User: How can a nanobody grip a largely helical patch where aromatic rings lie among charged and polar side chains? The target is a dehydrogenase from Corynebacterium kutscheri.

Target sequence: MSLTAAQVIENRRATRKYKDQDISDDVLQRVLDLTCAAPSAFNAQRADVVAVRDQNIKDAIFAASGQQQHKNAPVVLVFLARTDVPDDLETILPAERATWVGQFFATLDAASLRETAIKDAMILGSFSLIAAASEGLATSPTTGYDAEAVRNAIGAPENRAVAFVVALGYPDENPAHPGRQADRQIINHY

Starting nanobody: QVQLQESGGGLVQAGGSLRLSCAASGIDADIILTAWYRQTPGKQRERIAIINFLGNAKYVDSVKGRFTISRDDAKNTMYLQMNSLIPEDTAVYYCNLTADKDDKSSEFWGRGTQVTVSS

Here is the predicted structure of the unmutated complex.
Amino acid sequence: MSLTAAQVIENRRATRKYKDQDISDDVLQRVLDLTCAAPSAFNAQRADVVAVRDQNIKDAIFAASGQQQHKNAPVVLVFLARTDVPDDLETILPAERATWVGQFFATLDAASLRETAIKDAMILGSFSLIAAASEGLATSPTTGYDAEAVRNAIGAPENRAVAFVVALGYPDENPAHPGRQADRQIINHY
Amino acid sequence: QVQLQESGGGLVQAGGSLRLSCAASGIDADIILTAWYRQTPGKQRERIAIINFLGNAKYVDSVKGRFTISRDDAKNTMYLQMNSLIPEDTAVYYCNLTADKDDKSSEFWGRGTQVTVSS
Repeated sequence: MSLTAAQVIENRRATRKYKDQDISDDVLQRVLDLTCAAPSAFNAQRADVVAVRDQNIKDAIFAASGQQQHKNAPVVLVFLARTDVPDDLETILPAERATWVGQFFATLDAASLRETAIKDAMILGSFSLIAAASEGLATSPTTGYDAEAVRNAIGAPENRAVAFVVALGYPDENPAHPGRQADRQIINHY
Repeated sequence: QVQLQESGGGLVQAGGSLRLSCAASGIDADIILTAWYRQTPGKQRERIAIINFLGNAKYVDSVKGRFTISRDDAKNTMYLQMNSLIPEDTAVYYCNLTADKDDKSSEFWGRGTQVTVSS
């Protein structure tokens, strides 16, 4: 029996201790497929996910983050944002749309190009938390790390920013719900 | 159907200013990008300024600091303020816009307006 989307969202916890149990290729692929169903601005698909199983790479990510789960998890997901104007839009979008979307991105300054790509990558990364939970996996999302060191650890080029890192594994702890403030929901006016 | 009408061209002495306007009618779509192009005899049409719906603008070096592109979405009108004009600015100026509706994009051109800068 599968969980509803509401159950997955409500039950998800940041989990930093995992069982000594590998994630099968089939389970990982289902998580990645669901993750990559995330929307992006113009469907320009400026975000990538790198799934890391290799222990040497996980050790390097741990050195960059100080987070034990990055070396201990069976899989670490690294979400990248393309920070320059994409050169692959014609493979994604119809030709006229690819042209004006490329021109639109070219009108943005470097800070805006980076910010918009990171927003897309964070949507992708957020989908991974839900996708993993739907497969019975737990996650540990992280935004605090030496981003350049993580980028180098996975061999990503300079036109990619590390937006989000997610440790992924079968849970070996049951963290309590941390609570949510009721006043974060505002209607019409701030 | 979308129609673009340029106005504000004409003859001006070097050092002078002109403001070109481009009024868009028949728009049933979001205007995403607007641009001004110019063409001198024997040369290809050159994009000299472009502005997106967020207000970010880019210029070629030959006009940077002298020309300003802007848009007034309430009036569906785009402008090119041209200051410190030089004879080399003599050209036919065209407005261009890209509109998007339901993820379908269309590009539209005005018929052009002559700007002549005398020394």

Reply: It has to cover the rings while leaving polar groups with partners or access to water. All structures and binding effects described here are computed, not measured. Numbering runs sequentially along each chain, without an antibody scheme.

User: The first round is Ser105→His in the binder's CDR3. This serine rests on target Trp100 and hydrogen-bonds to it. What happens?

Reply: The variant ranks lower. It has no reliable pose, perhaps because a ring is too bulky here.

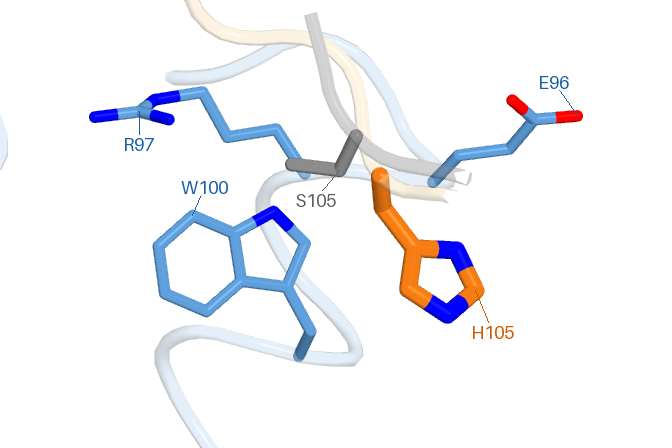
Ser105→His near target Glu96, Arg97 and Trp100, with the old side chain gray, the new one orange and target residues blue. Throughout, dashed lines are the polar contacts of just the one model drawn; some don't hold up in repeat predictions, and the text doesn't count them.

User: What about Asp103→Tyr/Ser105→Ala? Besides the serine's contacts, this replaces an aspartate that meets target Arg97 through packing, a salt bridge and a backbone hydrogen bond.

Reply: The modelled interface improves, making this the current lead. Tyr103 lies against target Arg97 and Ala105 against target Trp100. Nonpolar contact may outweigh the lost polar bonds, though neither swap can be credited alone.

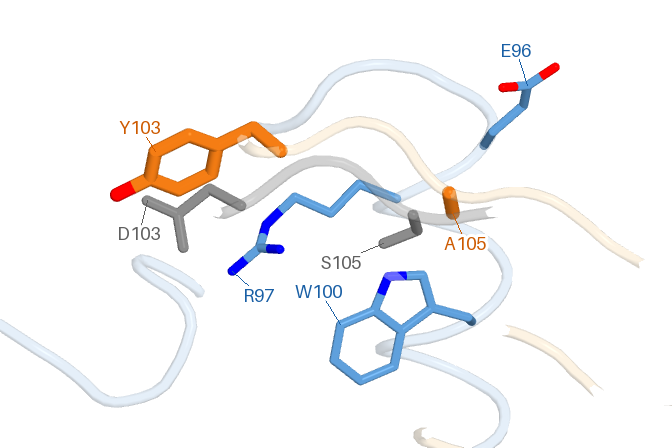
Asp103→Tyr/Ser105→Ala beside target Glu96, Arg97 and Trp100.

User: In CDR1, Ile32 touches target Trp100, while Leu33 spans target Trp100, Gln103 and Phe104. How does Ile32→Leu/Leu33→Arg fare?

Reply: It ranks far lower, with no dependable pose. Burying a charge between aromatic rings could be costly, but the other swap may contribute.

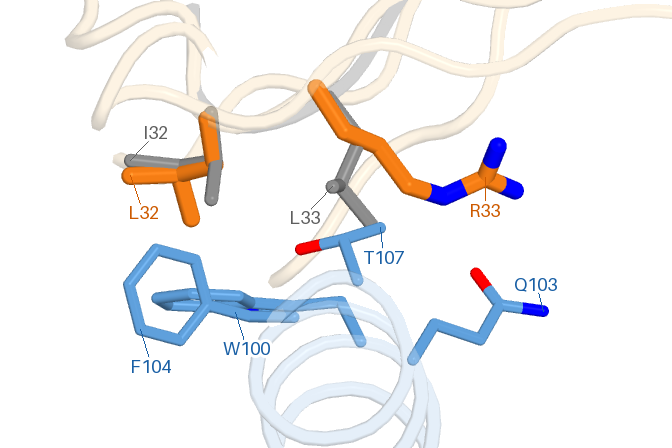
Ile32→Leu/Leu33→Arg laid onto the earlier pose, with target Trp100, Gln103, Phe104 and Thr107.

User: Leu33→Gly/Phe53→Leu changes that same leucine and a CDR2 ring that leans on target Phe104. What follows?

Reply: The modelled interface deteriorates sharply, and the binder finds no clear placement. Both swaps shrink side chains, probably leaving target Phe104 poorly covered.

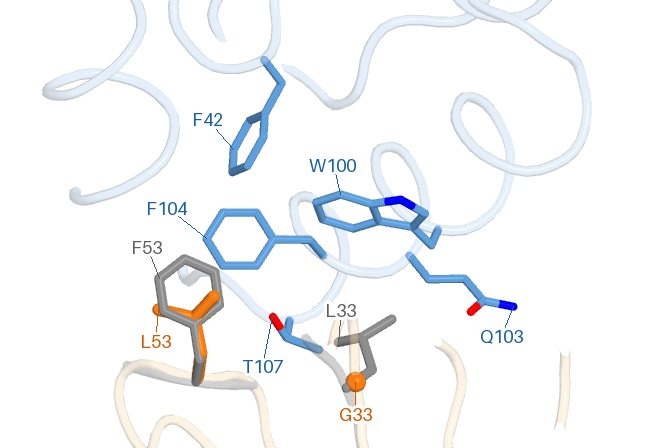
Leu33→Gly/Phe53→Leu overlaid on the earlier pose, with target Phe42, Trp100, Gln103, Phe104 and Thr107.

User: Take Lys58→Leu/Asp100→Glu. Lys58 in CDR2 hydrogen-bonds to the backbone of target Ala106. Asp100 in CDR3 forms a salt bridge with target Arg97 and touches target Trp100.

Reply: The pair is predicted to be very harmful, and no trustworthy pose emerges. The lysine's bond may matter, or the longer glutamate may misplace its charge.

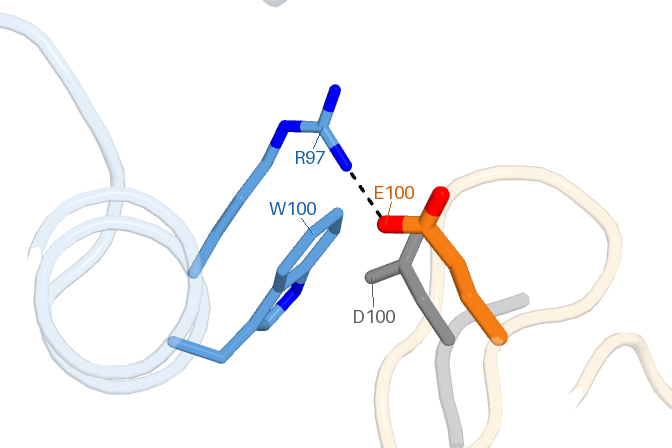
Asp100→Glu beside target Arg97 and Trp100.

User: And Asn52→Arg/Lys58→Gln? Along with that lysine, it changes a CDR2 asparagine that touches target Phe104 and hydrogen-bonds to target Thr107.

Reply: This ranks much lower. The pose is uncertain, so crowding by the long arginine is only one possible cause.

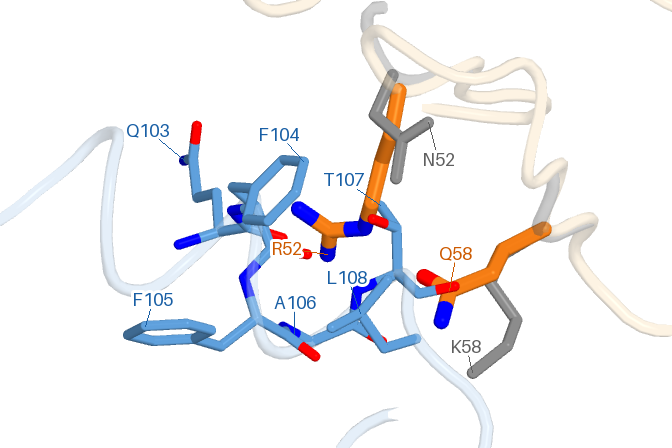
Asn52→Arg/Lys58→Gln placed on the earlier pose, with target residues Gln103 through Leu108.

User: Leu33 and CDR3's Thr98 both rest on target Trp100. What does Leu33→Met/Thr98→Ile do?

Reply: The modelled interface deteriorates. No convincing pose remains, but as both newcomers are hydrophobic, shape may matter more than greasiness here.

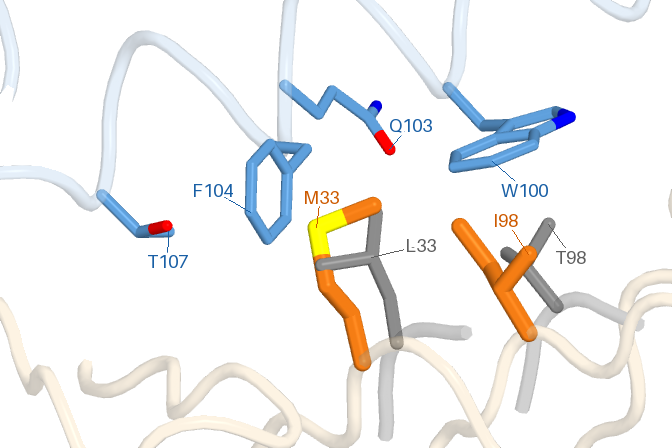
Leu33→Met/Thr98→Ile near target Trp100, Gln103, Phe104 and Thr107.

User: How about Ala105→Phe, where the binder's methyl group meets target Trp100?

Reply: The swap is predicted to be harmful and leaves the pose unresolved. Histidine also fares poorly here, suggesting too little room for a ring.

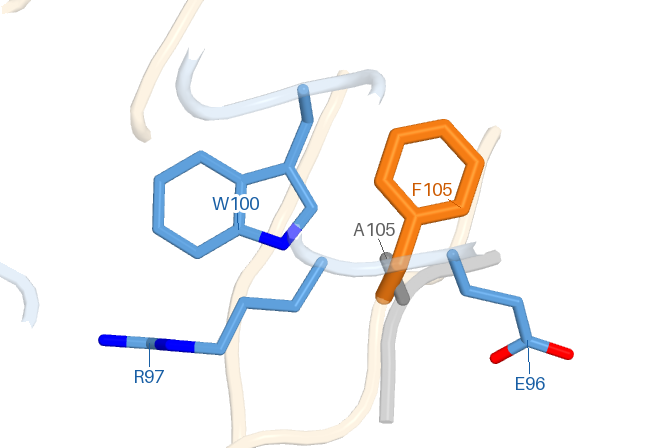
Ala105→Phe beside target Glu96, Arg97 and Trp100.

User: What comes of Ile32→Met, at another contact with target Trp100?

Reply: It ranks higher and becomes the current lead, keeping Tyr103 and Ala105. Met32 still lies on the tryptophan, while binder Ala105 loses touch with it. An unbranched, flexible chain may follow the ring's surface better.

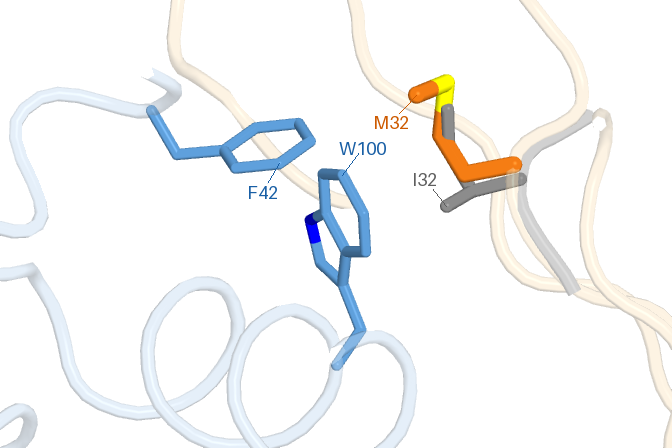
Ile32→Met with target Phe42 and Trp100.

User: Consider Leu33→Val alone. The leucine reaches target Trp100, Gln103 and Phe104.

Reply: The modelled interface deteriorates. Valine keeps target Trp100 and Gln103 but misses Phe104, while binder Ile50 gains contact with Gln103. The shorter side chain seems unable to bridge the rings.

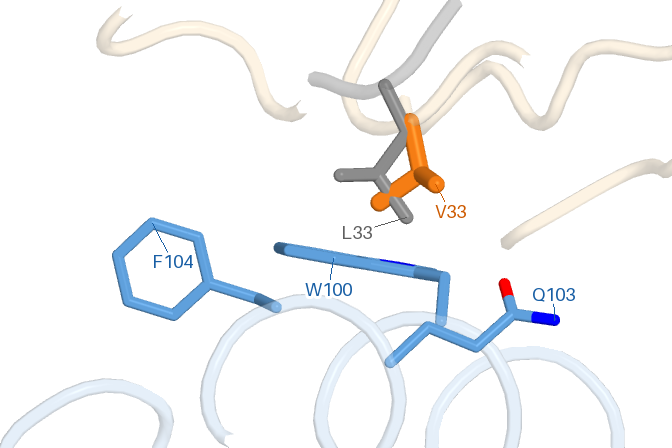
Leu33→Val facing target Trp100, Gln103 and Phe104.

User: What of Leu33→Ile/Ser106→Asn? It changes that bridging leucine and a CDR3 serine that only grazes target Glu96.

Reply: It ranks far lower, without a settled pose. Isoleucine branches next to the backbone, as valine does, and may fit badly, though the asparagine could share responsibility.

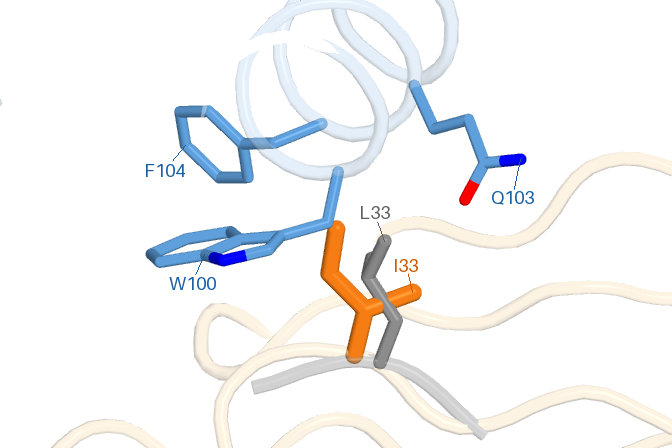
Leu33→Ile with target Trp100, Gln103 and Phe104.

User: Suppose the pair is Leu33→Ile/Asn52→Leu. Both original residues touch target Phe104, and the asparagine bonds to target Thr107.

Reply: A large deterioration of the modelled interface follows, again with no reliable placement. The shared isoleucine is a suspect in both rounds, but it is never tested alone.

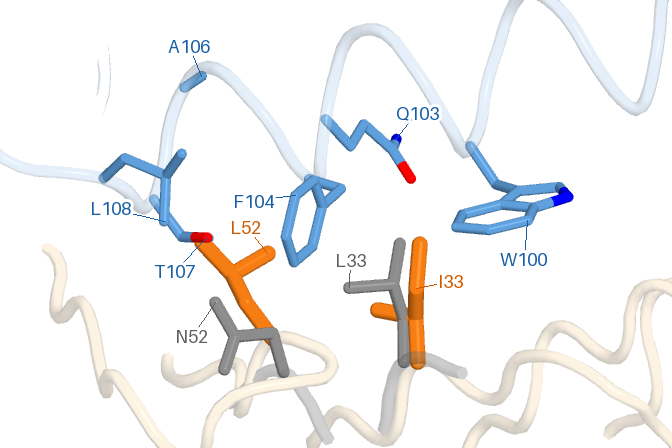
Leu33→Ile/Asn52→Leu set on the earlier pose, with target Trp100, Gln103, Phe104, Ala106, Thr107 and Leu108.

User: What about Lys58→Leu by itself? The lysine now touches target Thr107 as well as bonding to the backbone of target Ala106.

Reply: It is predicted to be harmless but brings no gain, so the current lead keeps lysine. Leucine merely brushes target Ala106. The hydrogen bond looks dispensable, which points to Asp100→Glu in the earlier pair, although the background differs slightly.

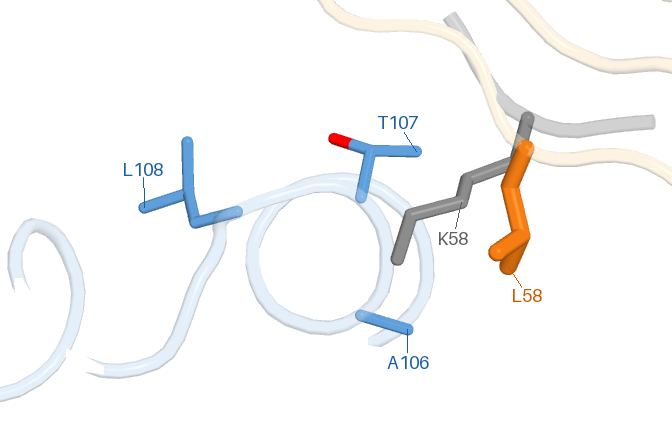
Lys58→Leu near target Ala106, Thr107 and Leu108.

User: How does Phe53→Arg do, replacing the binder's ring against target Phe104?

Reply: This single swap is predicted to be severely harmful, leaving no credible pose. Arginine can stack on rings, but this spot apparently favors an uncharged, hydrophobic partner.

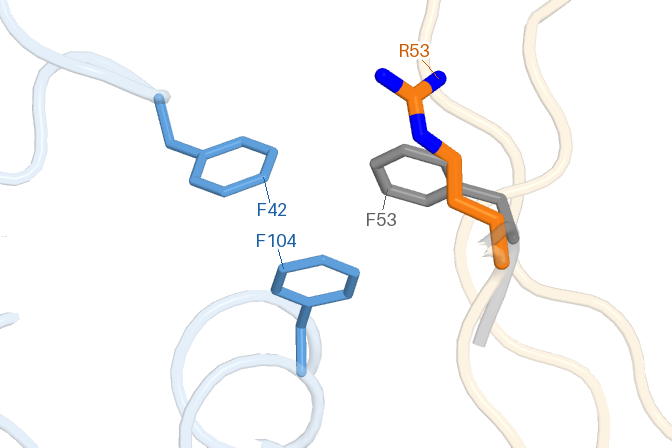
Phe53→Arg beside target Phe42 and Phe104.

User: Take Asn52→Ser/Asp102→Asn. Asn52 touches target Phe104 and bonds to target Thr107, while Asp102 in CDR3 has no lasting target contact.

Reply: The modelled interface improves, and both swaps join the current lead. Ser52 keeps target Phe104 but gives up the hydrogen bond, and Asn102 still has no stable partner. A smaller residue may let CDR2 settle better, or removing a charge may help. The contacts don't decide it.

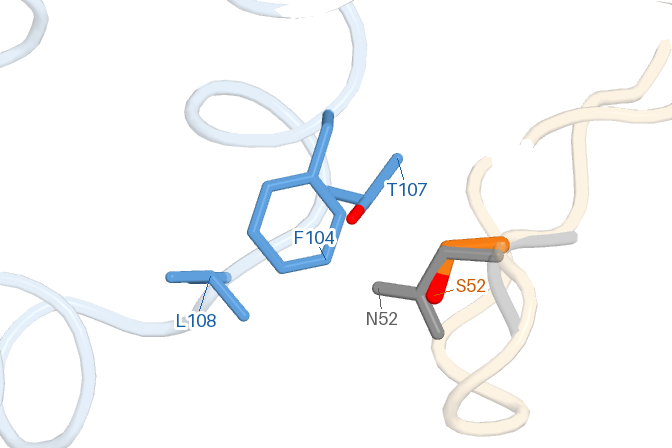
Asn52→Ser near target Phe104, Thr107 and Leu108.

User: Asn56 and Lys58 in CDR2 both rest against target Thr107. What does Asn56→Leu/Lys58→Phe give?

Reply: The design ranks much lower. Leu56 only skims target Thr107 and Leu108, and Phe58 makes no persistent contact. The added hydrophobic bulk seems to find nowhere to sit.

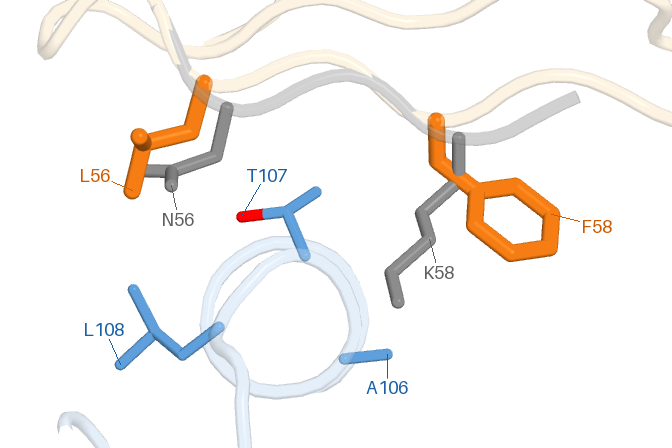
Asn56→Leu/Lys58→Phe with target Ala106, Thr107 and Leu108.

User: And Leu33→Phe/Tyr103→Phe? The leucine spans target Trp100, Gln103 and Phe104, and the tyrosine lies on target Arg97.

Reply: The modelled interface deteriorates greatly, and the pose becomes unreliable. A ring may overfill the leucine's space, though losing the tyrosine's hydroxyl could also count.

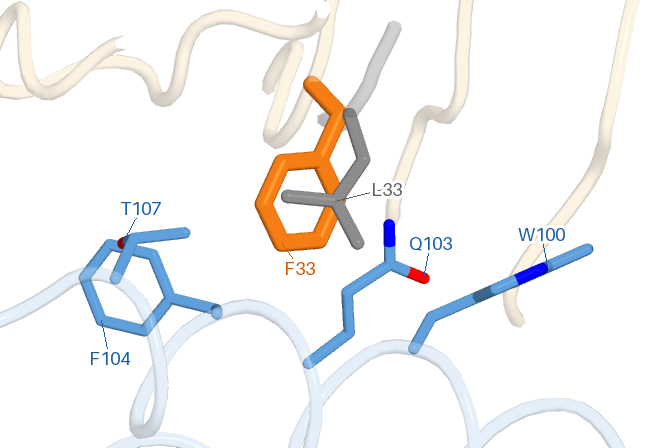
Leu33→Phe/Tyr103→Phe, showing position 33 with target Trp100, Gln103, Phe104 and Thr107.

User: Which design is best overall?

Reply: The current lead, carrying Ile32→Met/Asn52→Ser/Asp102→Asn/Asp103→Tyr/Ser105→Ala. It ranks far higher than the start, with moderate confidence in its predicted interface.

Final sequence: QVQLQESGGGLVQAGGSLRLSCAASGIDADIMLTAWYRQTPGKQRERIAIISFLGNAKYVDSVKGRFTISRDDAKNTMYLQMNSLIPEDTAVYYCNLTADKNYKASEFWGRGTQVTVSS

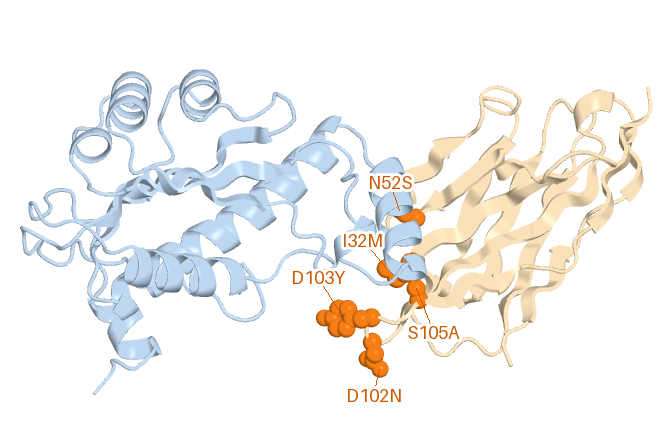
The whole final complex, with the target pale blue, the binder pale orange and side chains that differ from the start as orange spheres.

User: What does this target want from a binder?

Reply: The predictions favor well-fitted cover for target Trp100 and Phe104. Binder Leu33 bridges them, and every variant replacing it ranks lower, though only valine is tested alone. Flexible Met32 and compact Thr98 also meet the tryptophan. Aromatic Phe53 contacts target Phe42 and Phe104, with small Ser52 and hydrophobic Leu54 joining it on the latter.

At target Arg97, the favored arrangement is a short acid, binder Asp100, which also hydrogen-bonds to target Trp100, plus the ring of binder Tyr103. Binder position 105 appears best kept small, its alanine ending up against target Glu96 and Arg97. Beside target Thr107, the best design keeps polar Asn56 and Lys58, although leucine is tolerated at 58.

The predictions argue against arginine at binder position 53, rings at 105 and reshaping Leu33. More tentatively, since the evidence comes from paired swaps, they disfavor lengthening Asp100, enlarging residue 52 and placing bulky hydrophobic groups at both 56 and 58.